# Minibinder changes against platelet-activating factor acetylhydrolase IB subunit beta

The target is platelet-activating factor acetylhydrolase IB subunit beta, from Hemiptera; the chain used may be one domain of it.

Target sequence: MNPCASPEMRSDEKDGRWISQHKHNLSETKEREPDVLLIGDSIIHHLQLRPVWAELYEPLHCLNFGISGDKTQNVLWRIQNGELDNIRPKVTCFSYPSFFKVPI

Starting minibinder: SPYSIVPIQFPPGDDTEAQIEIALLLAKKKLSKKNEEKVKKILKIAKKYSQVDLIFDYEKSTLTIDFFDKNGKKAKTYKLKN

Computed backbone of the complex, before any changes:
Amino acid sequence: MNPCASPEMRSDEKDGRWISQHKHNLSETKEREPDVLLIGDSIIHHLQLRPVWAELYEPLHCLNFGISGDKTQNVLWRIQNGELDNIRPKVTCFSYPSFFKVPI
Amino acid sequence: SPYSIVPIQFPPGDDTEAQIEIALLLAKKKLSKKNEEKVKKILKIAKKYSQVDLIFDYEKSTLTIDFFDKNGKKAKTYKLKN
């Protein structure tokens, strides 16, 4: 059995931060109507902290479902457990371990 | 021995099967069977690269798979139209 192939929740954070981030993403699927979904790990998560996020990504109506430290099997679990269910983006980008290159 | 004392483990970081399943889920099962097989073949080379981007454009019905090297340079691109 390949453990990287099996969908899996993360339970390595003792303060419940991962599940809280997942639940926040689920609530965003009910509140937002994004044109672009970005999903992945810390590289995707931190993209929303960069100055280019407000300049290039927010005008495109982007939703950021990056969770820091996620492995591919954790992203797979989140996709199977509601993070795509209530939204109809025009574009979805999955990036691991990286994100869209932004022109400098 | 087929039943070693230490549990059998796959190599760490080999996530090709999960990447394939993610690609199929993001396509919302709209890939043709031919394109599903192409995605499986393409993603088998992912571990030769540092980064993989899967970009689904649902309006154009395209999937772009970009591979990047360790310096962040795009090394290979595949584009599939469904």
């Amino acid at each position: 059995m390949n453990p990287c192939a099996s969908p899996e929740m993360r339970s390595d954070e003792k303060d419940g931060r991962w599940i809280s981030q997942h639940k926040h993403n689920l609530s965003e699927t009910k509140e937002r109507e994004p044109d672009v979904l970005l999903i992945g790990d810390s590289i995707i998560h931190h993209l929303q902290l960069r100055p280019v996020w407000a300049e290039l990504y927010e005008p495109l109506h982007c939703l950021n479902f990056g969770i820091s430290g996620d492995k591919t099997q954790n992203v797979l679990w989140r996709i199977q457990n509601g993070e795509l269910d209530n939204i109809r983006p025009k574009v979805t980008c999955f990036s691991y371990p990286s994100f869209f290159k932004v022109p400098i | 021995s087929p039943y070693s004392i230490v549990p059998i483990q796959f190599p760490p970081g080999d996530d090709t099967e999960a990447q394939i399943e993610i690609a199929l889920l993001l396509a919302k099962k709209k890939l043709s069977k031919k394109n599903e097989e192409k995605v499986k073949k393409i993603l088998k080379i992912a571990k030769k690269y540092s980064q993989v981007d899967l970009i689904f454009d649902y309006e154009k019905s395209t999937l772009t798979i970009d591979f990047f090297d360790k310096n962040g340079k795009k090394a290979k691109t595949y584009k599939l139209k469904n």

Every structure and every binding effect on this page is computed, not measured, so read each one as a prediction.

## L26H

The first mutant changes L26, on the binder's first helix, to histidine. In the starting design this leucine rests against L84 and T92 of the target. Computed binding goes down sharply, and the starting design remains the best design so far. The model finds no dependable placement for the mutant, so there are no new contacts to read. A likely reason is polarity: histidine is a poor replacement for a greasy side chain in this spot.

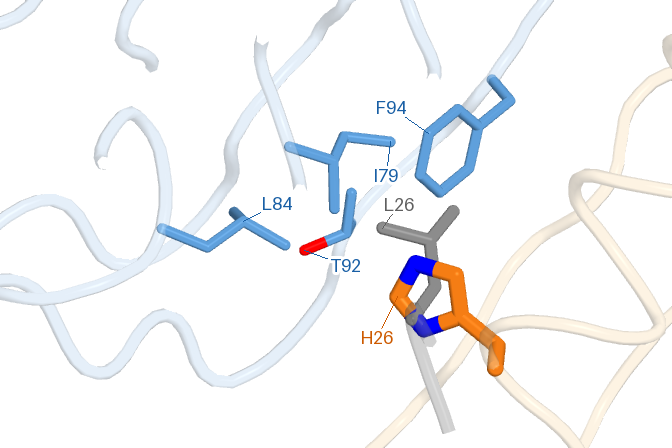
Close-up of L26H, with the old side chain in gray, the new one in orange and target residues I79, L84, T92 and F94 in blue. Throughout, dashed lines are the polar contacts of just the one model drawn; the discussion ignores those that don't recur across predictions.

## D53R

D53 lies on the binder's first strand, where it hydrogen-bonds to S95 and S98 of the target. This mutant replaces it with arginine. The change is predicted to destabilize the complex severely, and it is not kept. R53 holds no lasting contact with the target, the binder shifts, and its neighbors L54 and I55 lose their contacts with F94 and C93. Swapping a compact negative side chain for a long positive one probably costs the polar contacts and disturbs the strand around them.

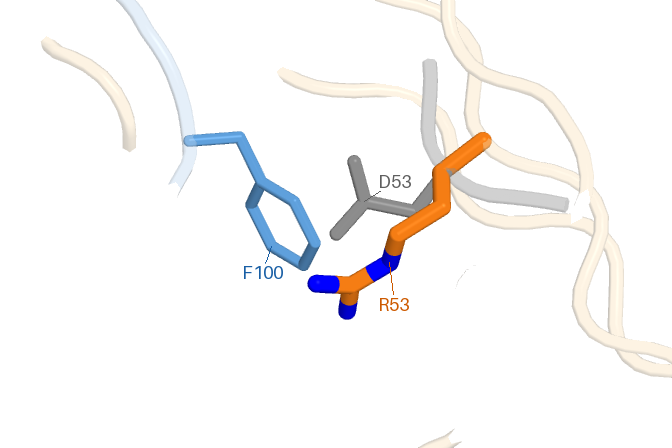
Close-up of D53R, with the old binder laid onto the new pose and target residue F100 drawn.

## K73R

K73 is in a loop of the binder and has no steady contact with the target. The change to arginine keeps the positive charge. This mutant ranks higher in the predictions, by a plain margin, and becomes the best design so far. R73 does not touch the target steadily either. The one listed difference is elsewhere, where D53 now also rests against S95. The contacts do not explain the gain.

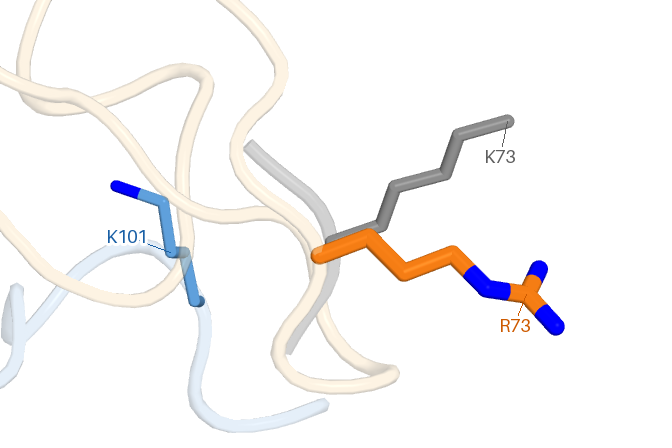
Close-up of K73R, with target residue K101 drawn.

## Q51R

Q51 opens the stretch of the first strand that faces the target. It hydrogen-bonds to S95 and lies against P97. With arginine here, the modelled interface improves clearly, and the mutant is carried forward with K73R already in place. R51 keeps the hydrogen bond to S95 but not the contact with P97. The pose shifts a little, and the salt bridge between the binder's E59 and the target's K90 disappears. On paper that is a net loss of contacts, so the list does not show where the improvement comes from.

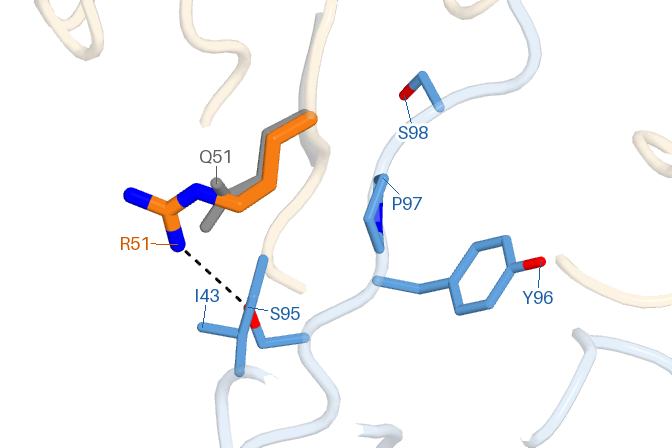
Close-up of Q51R, with target residues I43, S95, Y96, P97 and S98 drawn.

## S50D and R51Q

Two neighboring changes come together here. S50, at the start of the first strand, pairs backbone to backbone with S98 and becomes aspartate. R51, which hydrogen-bonds to S95, goes back to glutamine. Computed binding drops a long way, and the best design so far stands. Q51 keeps its bond to S95 and touches Y96 and P97, while D50 loses the backbone pairing and only grazes P97 and F99. The lost pairing may matter, but the pair cannot be split into separate effects.

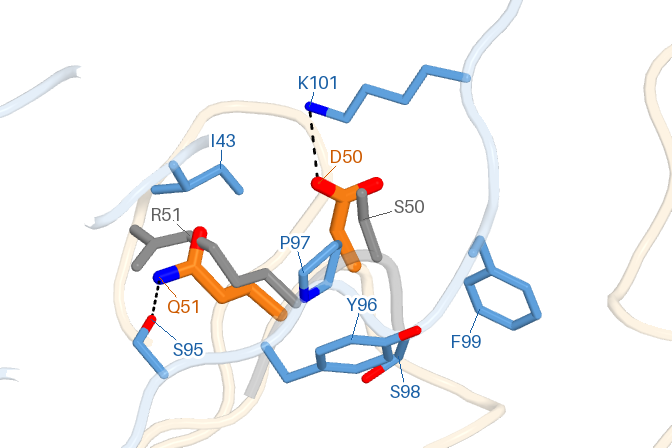
Close-up of S50D and R51Q, with target residues including S95, P97, S98 and F99 drawn.

## I55T

I55, in the middle of the first strand, sits against C93 of the target. Threonine is smaller and more polar. The change is predicted to be very harmful, and the mutant is dropped. T55 has no steady contact with the target, and the binder moves in the model. The likely reason is the loss of greasy surface that isoleucine offers to C93.

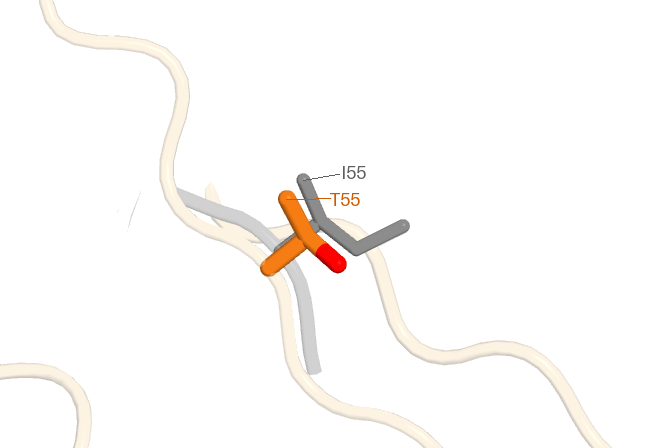
Close-up of I55T, with the old binder laid onto the new pose; no target residue is close enough to be drawn.

## F56L

F56, the next residue on the strand, holds T92 through a backbone-to-backbone hydrogen bond. The change to leucine removes an aromatic ring. It is predicted to be harmless: the mutant ranks about level with the best design so far, which is retained. L56 makes the same backbone bond, as it can without help from the side chain. Elsewhere, L26 reaches I79, and R51 gains a salt bridge with the target's D41 and a contact with Y96, yet the computed binding hardly moves.

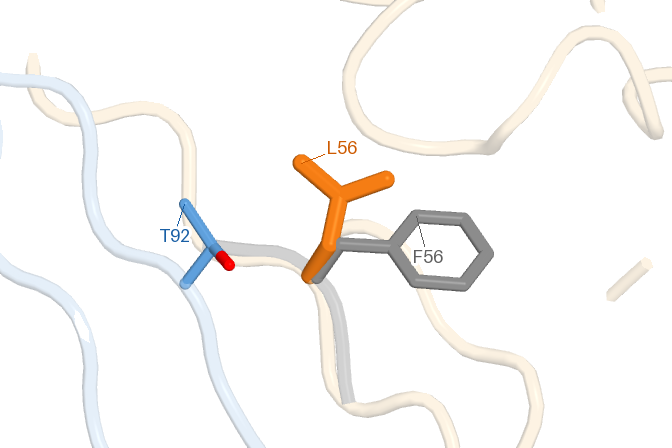
Close-up of F56L, with target residue T92 drawn.

## I8F

I8 is in the loop at the start of the binder and has no steady contact with the target. Phenylalanine makes it larger and aromatic. Computed binding stays about where it was, so the best design so far is unchanged. F8 finds no steady partner on the target. R51 picks up a contact with Y96 while I22 gives up V75, small shifts that fit a near-neutral result.

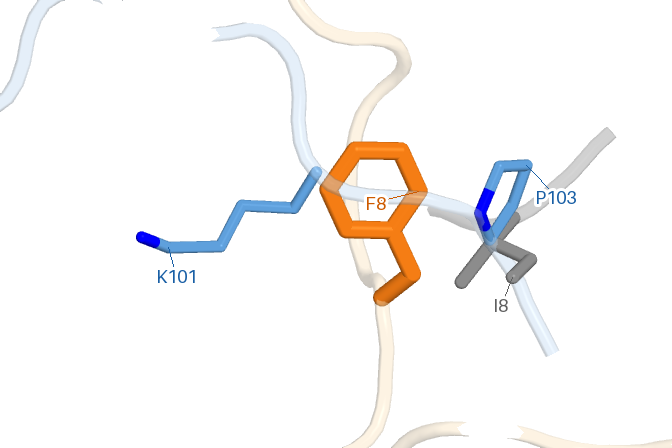
Close-up of I8F, with the old binder laid onto the new pose and target residues K101 and P103 drawn.

## P7S and F56M

This mutant joins a loop change to a strand change. P7 has no steady contact with the target and becomes serine; F56, bonded through its backbone to T92, becomes methionine. The pair is predicted to destabilize the complex, and it is not kept. The binder takes up a different pose, in which S7 pairs through its backbone with T92 and F94 and also touches C93 and F100, while M56 has no steady contact. The loop seems to take over pairing that the strand supplied, though neither change can be blamed alone.

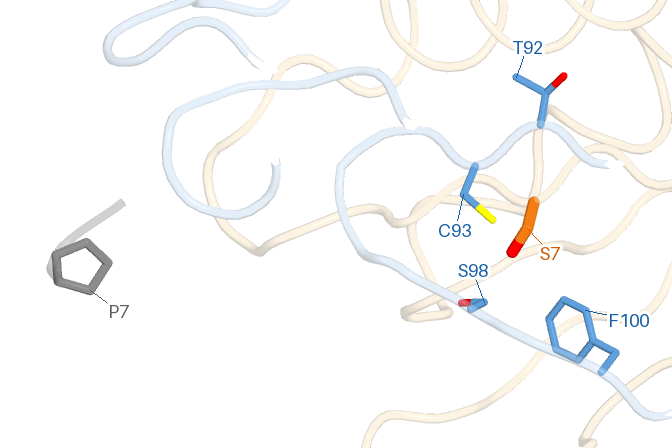
Close-up of P7S and F56M, with the old binder laid onto the new pose and target residues T92, C93, S98 and F100 drawn.

## L54V

L54 is central to the strand: it pairs backbone to backbone with F94 and its side chain rests on the same residue. Valine is slightly smaller but just as greasy. The mutant ranks about the same in the predictions, and the best design so far holds its place. V54 keeps both contacts with F94, which probably explains why so little changes.

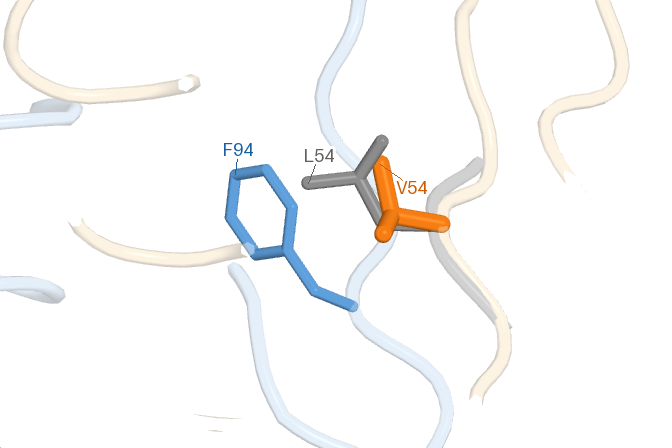
Close-up of L54V, with target residue F94 drawn.

## E17R

E17, near the start of the first helix, lies against A5 of the target. Arginine reverses its charge. The modelled interface deteriorates, and the change is not adopted. R17 has only a faint contact with A5, the pose shifts, and the nearby D14 loses its backbone hydrogen bond to N2. R51 gains D41 and Y96 as partners, which does not make up the difference. Losing the negative charge at position 17 may be part of the cause.

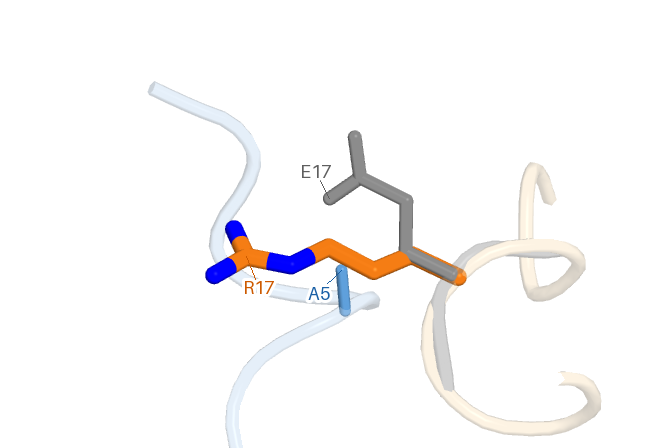
Close-up of E17R, with target residue A5 drawn.

## P11Y

P11 sits in the loop before the first helix, with only slight contact with the target's F99. The change to tyrosine brings in a large aromatic side chain. Computed binding falls steeply, and the mutant is left behind. Y11 has no steady contact. The binder shifts: V6, F10 and L26 gain contacts with V91, F94 and I79, but S50, V52 and D53 lose their hydrogen bonds to S98, Y96 and S95. The loop may depend on proline's stiffness to keep the strand in place.

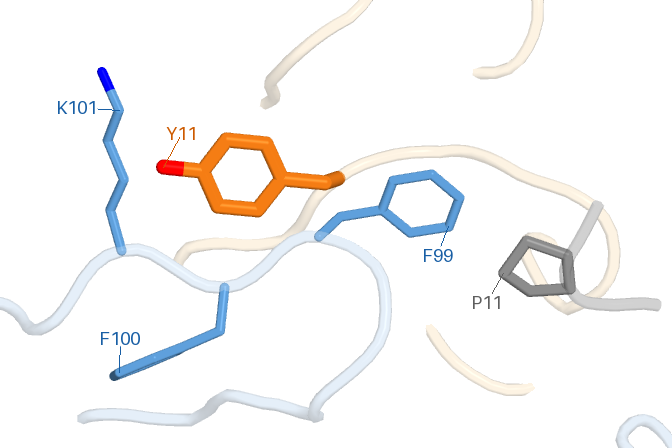
Close-up of P11Y, with the old binder laid onto the new pose and target residues F99, F100 and K101 drawn.

## P11G and R51Q

Here P11, lightly touching F99, becomes glycine, while R51, bonded to S95, returns to glutamine. The double mutant ranks far lower in the predictions, so the best design so far keeps both original residues. G11 has no steady contact; Q51 retains S95 and adds P97. Glycine is much more flexible than proline, which could loosen the loop, but the change at position 51 may contribute just as well.

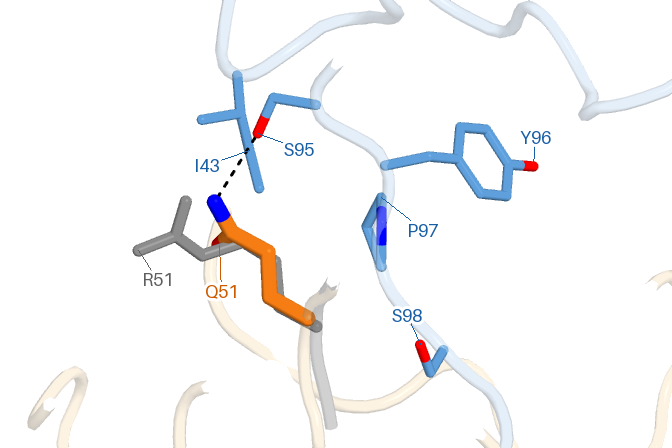
Close-up of the R51Q change in this pair, with target residues I43, S95, Y96, P97 and S98 drawn.

## E17Y

Position 17 is tested again, now with E17, still resting on A5, changed to tyrosine. The change is predicted to be strongly harmful, and glutamate stays. Y17 keeps the contact with A5, but the pose shifts. That contact therefore cannot explain the drop; the loss of negative charge, shared with E17R, is a possible reason.

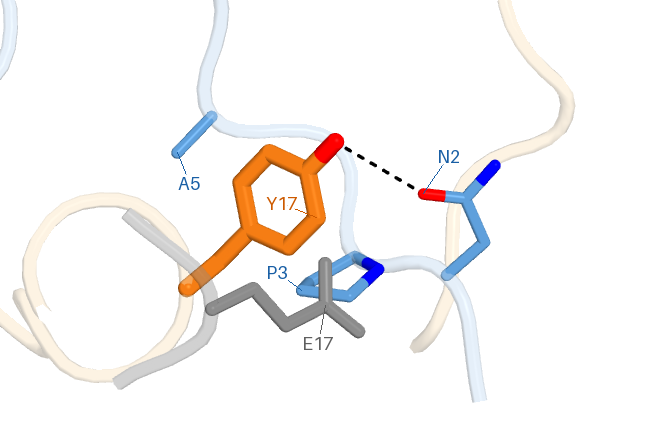
Close-up of E17Y, with target residues N2, P3 and A5 drawn.

## G13P

G13, in the loop just ahead of the first helix, has a marginal contact with C4. Proline is bulkier and stiffer. In the computed ranking the mutant is about level with the best design so far and does not replace it. P13 sits against C4 and F100, and R51 gains D41 and Y96, while I22 loses V75. The added contacts bring no clear predicted benefit.

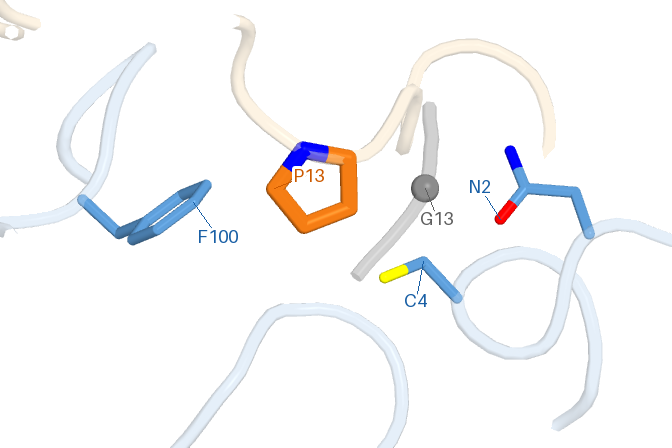
Close-up of G13P, with target residues N2, C4 and F100 drawn.

## P7F

P7, in the opening loop, has no steady contact with the target. This mutant gives it a bulky aromatic side chain. The change is predicted to destabilize the complex strongly, and it goes no further. No reliable placement comes out of the model, so the new contacts are unknown. The size of phenylalanine is a plausible problem, but nothing in the contacts confirms it.

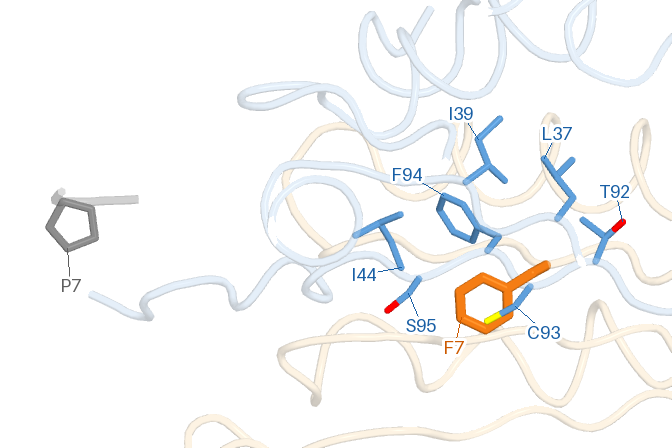
Close-up of P7F, with the mutant laid onto the earlier design's pose and target residues including T92, C93 and F94 drawn.

## A46L and E59F

A46, at the end of the second helix, makes slight contact with S98 and becomes leucine. E59, in the loop after the first strand, lies along K90 and becomes phenylalanine. Together they send computed binding down by a large amount, and neither is kept. The model gives no trustworthy pose. Removing a negative charge beside the target's lysine is one possible cause, but the larger residue at 46 is another, and the two are not separated.

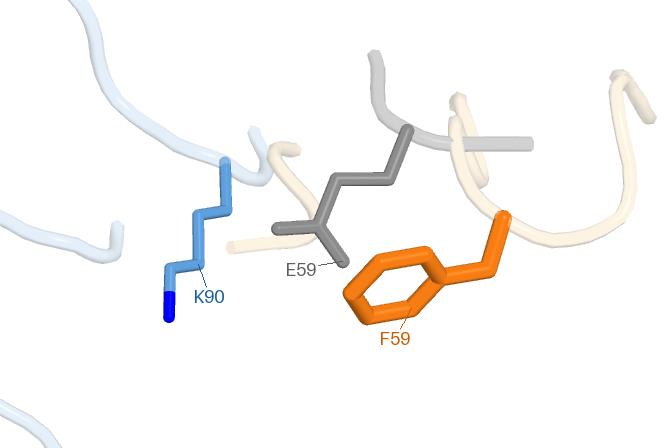
Close-up of the E59F change in this pair, with the mutant laid onto the earlier design's pose and target residue K90 drawn.

## E21L

E21, on the first helix, lies against L76. Leucine replaces its charge with a greasy side chain. The modelled interface deteriorates badly, and glutamate remains. The mutant has no dependable pose, so its contacts cannot be read. A greasy residue facing a target leucine might look like a good match, and the contacts do not explain why it fares so poorly.

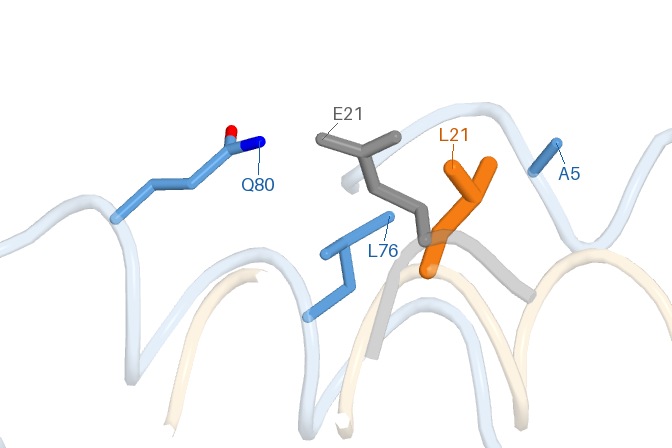
Close-up of E21L, with target residues A5, L76 and Q80 drawn.

## F10M and Q19L

The last mutant changes F10, a loop residue that lightly touches F99, to methionine, and Q19, a helix residue at the edge of T72, to leucine. The pair is predicted to stabilize the complex by a plain margin, and it becomes the best design so far. M10 has no steady contact, but L19 now rests on F94. E17 gains a hydrogen bond to N2, A18 reaches C4 and L26 reaches I79, while D15 loses T72 and E21 loses L76. A greasy side chain meeting an aromatic one is a likely contributor, though the two changes are not tested apart.

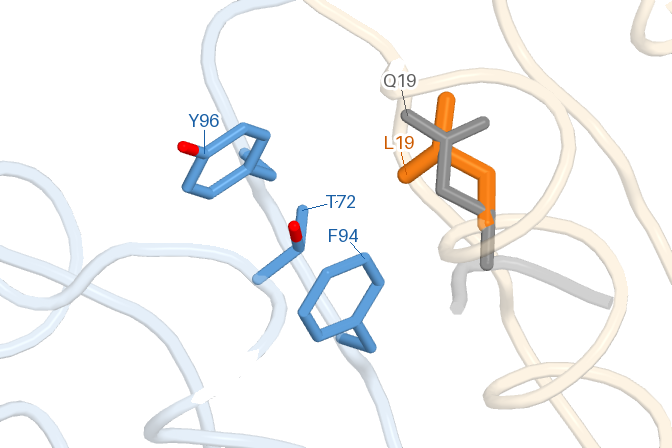
Close-up of the Q19L change in this pair, with target residues T72, F94 and Y96 drawn.

## The best design overall

The best design overall carries F10M, Q19L, Q51R and K73R, and its computed ranking is far above that of the starting design.

Final minibinder: SPYSIVPIQMPPGDDTEALIEIALLLAKKKLSKKNEEKVKKILKIAKKYSRVDLIFDYEKSTLTIDFFDKNGRKAKTYKLKN

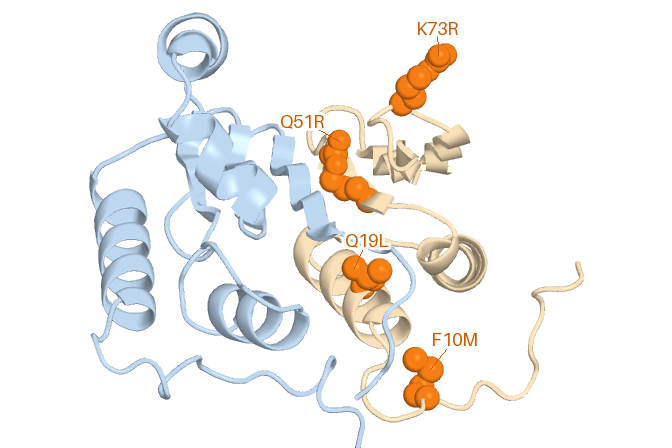
The whole final complex, with the target in pale blue, the binder in pale orange and the side chains that differ from the start as orange spheres.

## What this target wants from a binder

The predictions favor a binder that lays a strand along the target's T92 to Y96 and a greasy helix face beside it. In the strand, V52, L54 and F56 pair through their backbones with Y96, F94 and T92. Side chains at 54 and 56 have some freedom: valine and leucine, respectively, are harmless when tried alone. Position 55 is stricter and favors isoleucine over threonine against C93. Position 53 favors aspartate, near S95, over arginine. Position 51 favors arginine; glutamine scores lower in the direct comparison, and both mutants that restore it fall far, though each carries a second change.

On the helix, I22, L25 and L26 cover a patch that includes V75, I79, L84 and F94, and a polar histidine at 26 is predicted to be costly. Leucine at 19 may extend this patch onto F94, with the doubt that it arrives together with F10M. More grease is not always better: E21 is best left as glutamate, and E17 also favors its negative charge over arginine or tyrosine.

In the loop before the helix, keep P11, since tyrosine is harmful there and glycine fares badly in a pair. Avoid phenylalanine at 7. Positions 8 and 13 tolerate the changes tried. Leave A46, S50 and E59 alone until each is tested singly. Finally, K73R helps in the predictions without touching the target, a reminder that a contact list does not account for everything.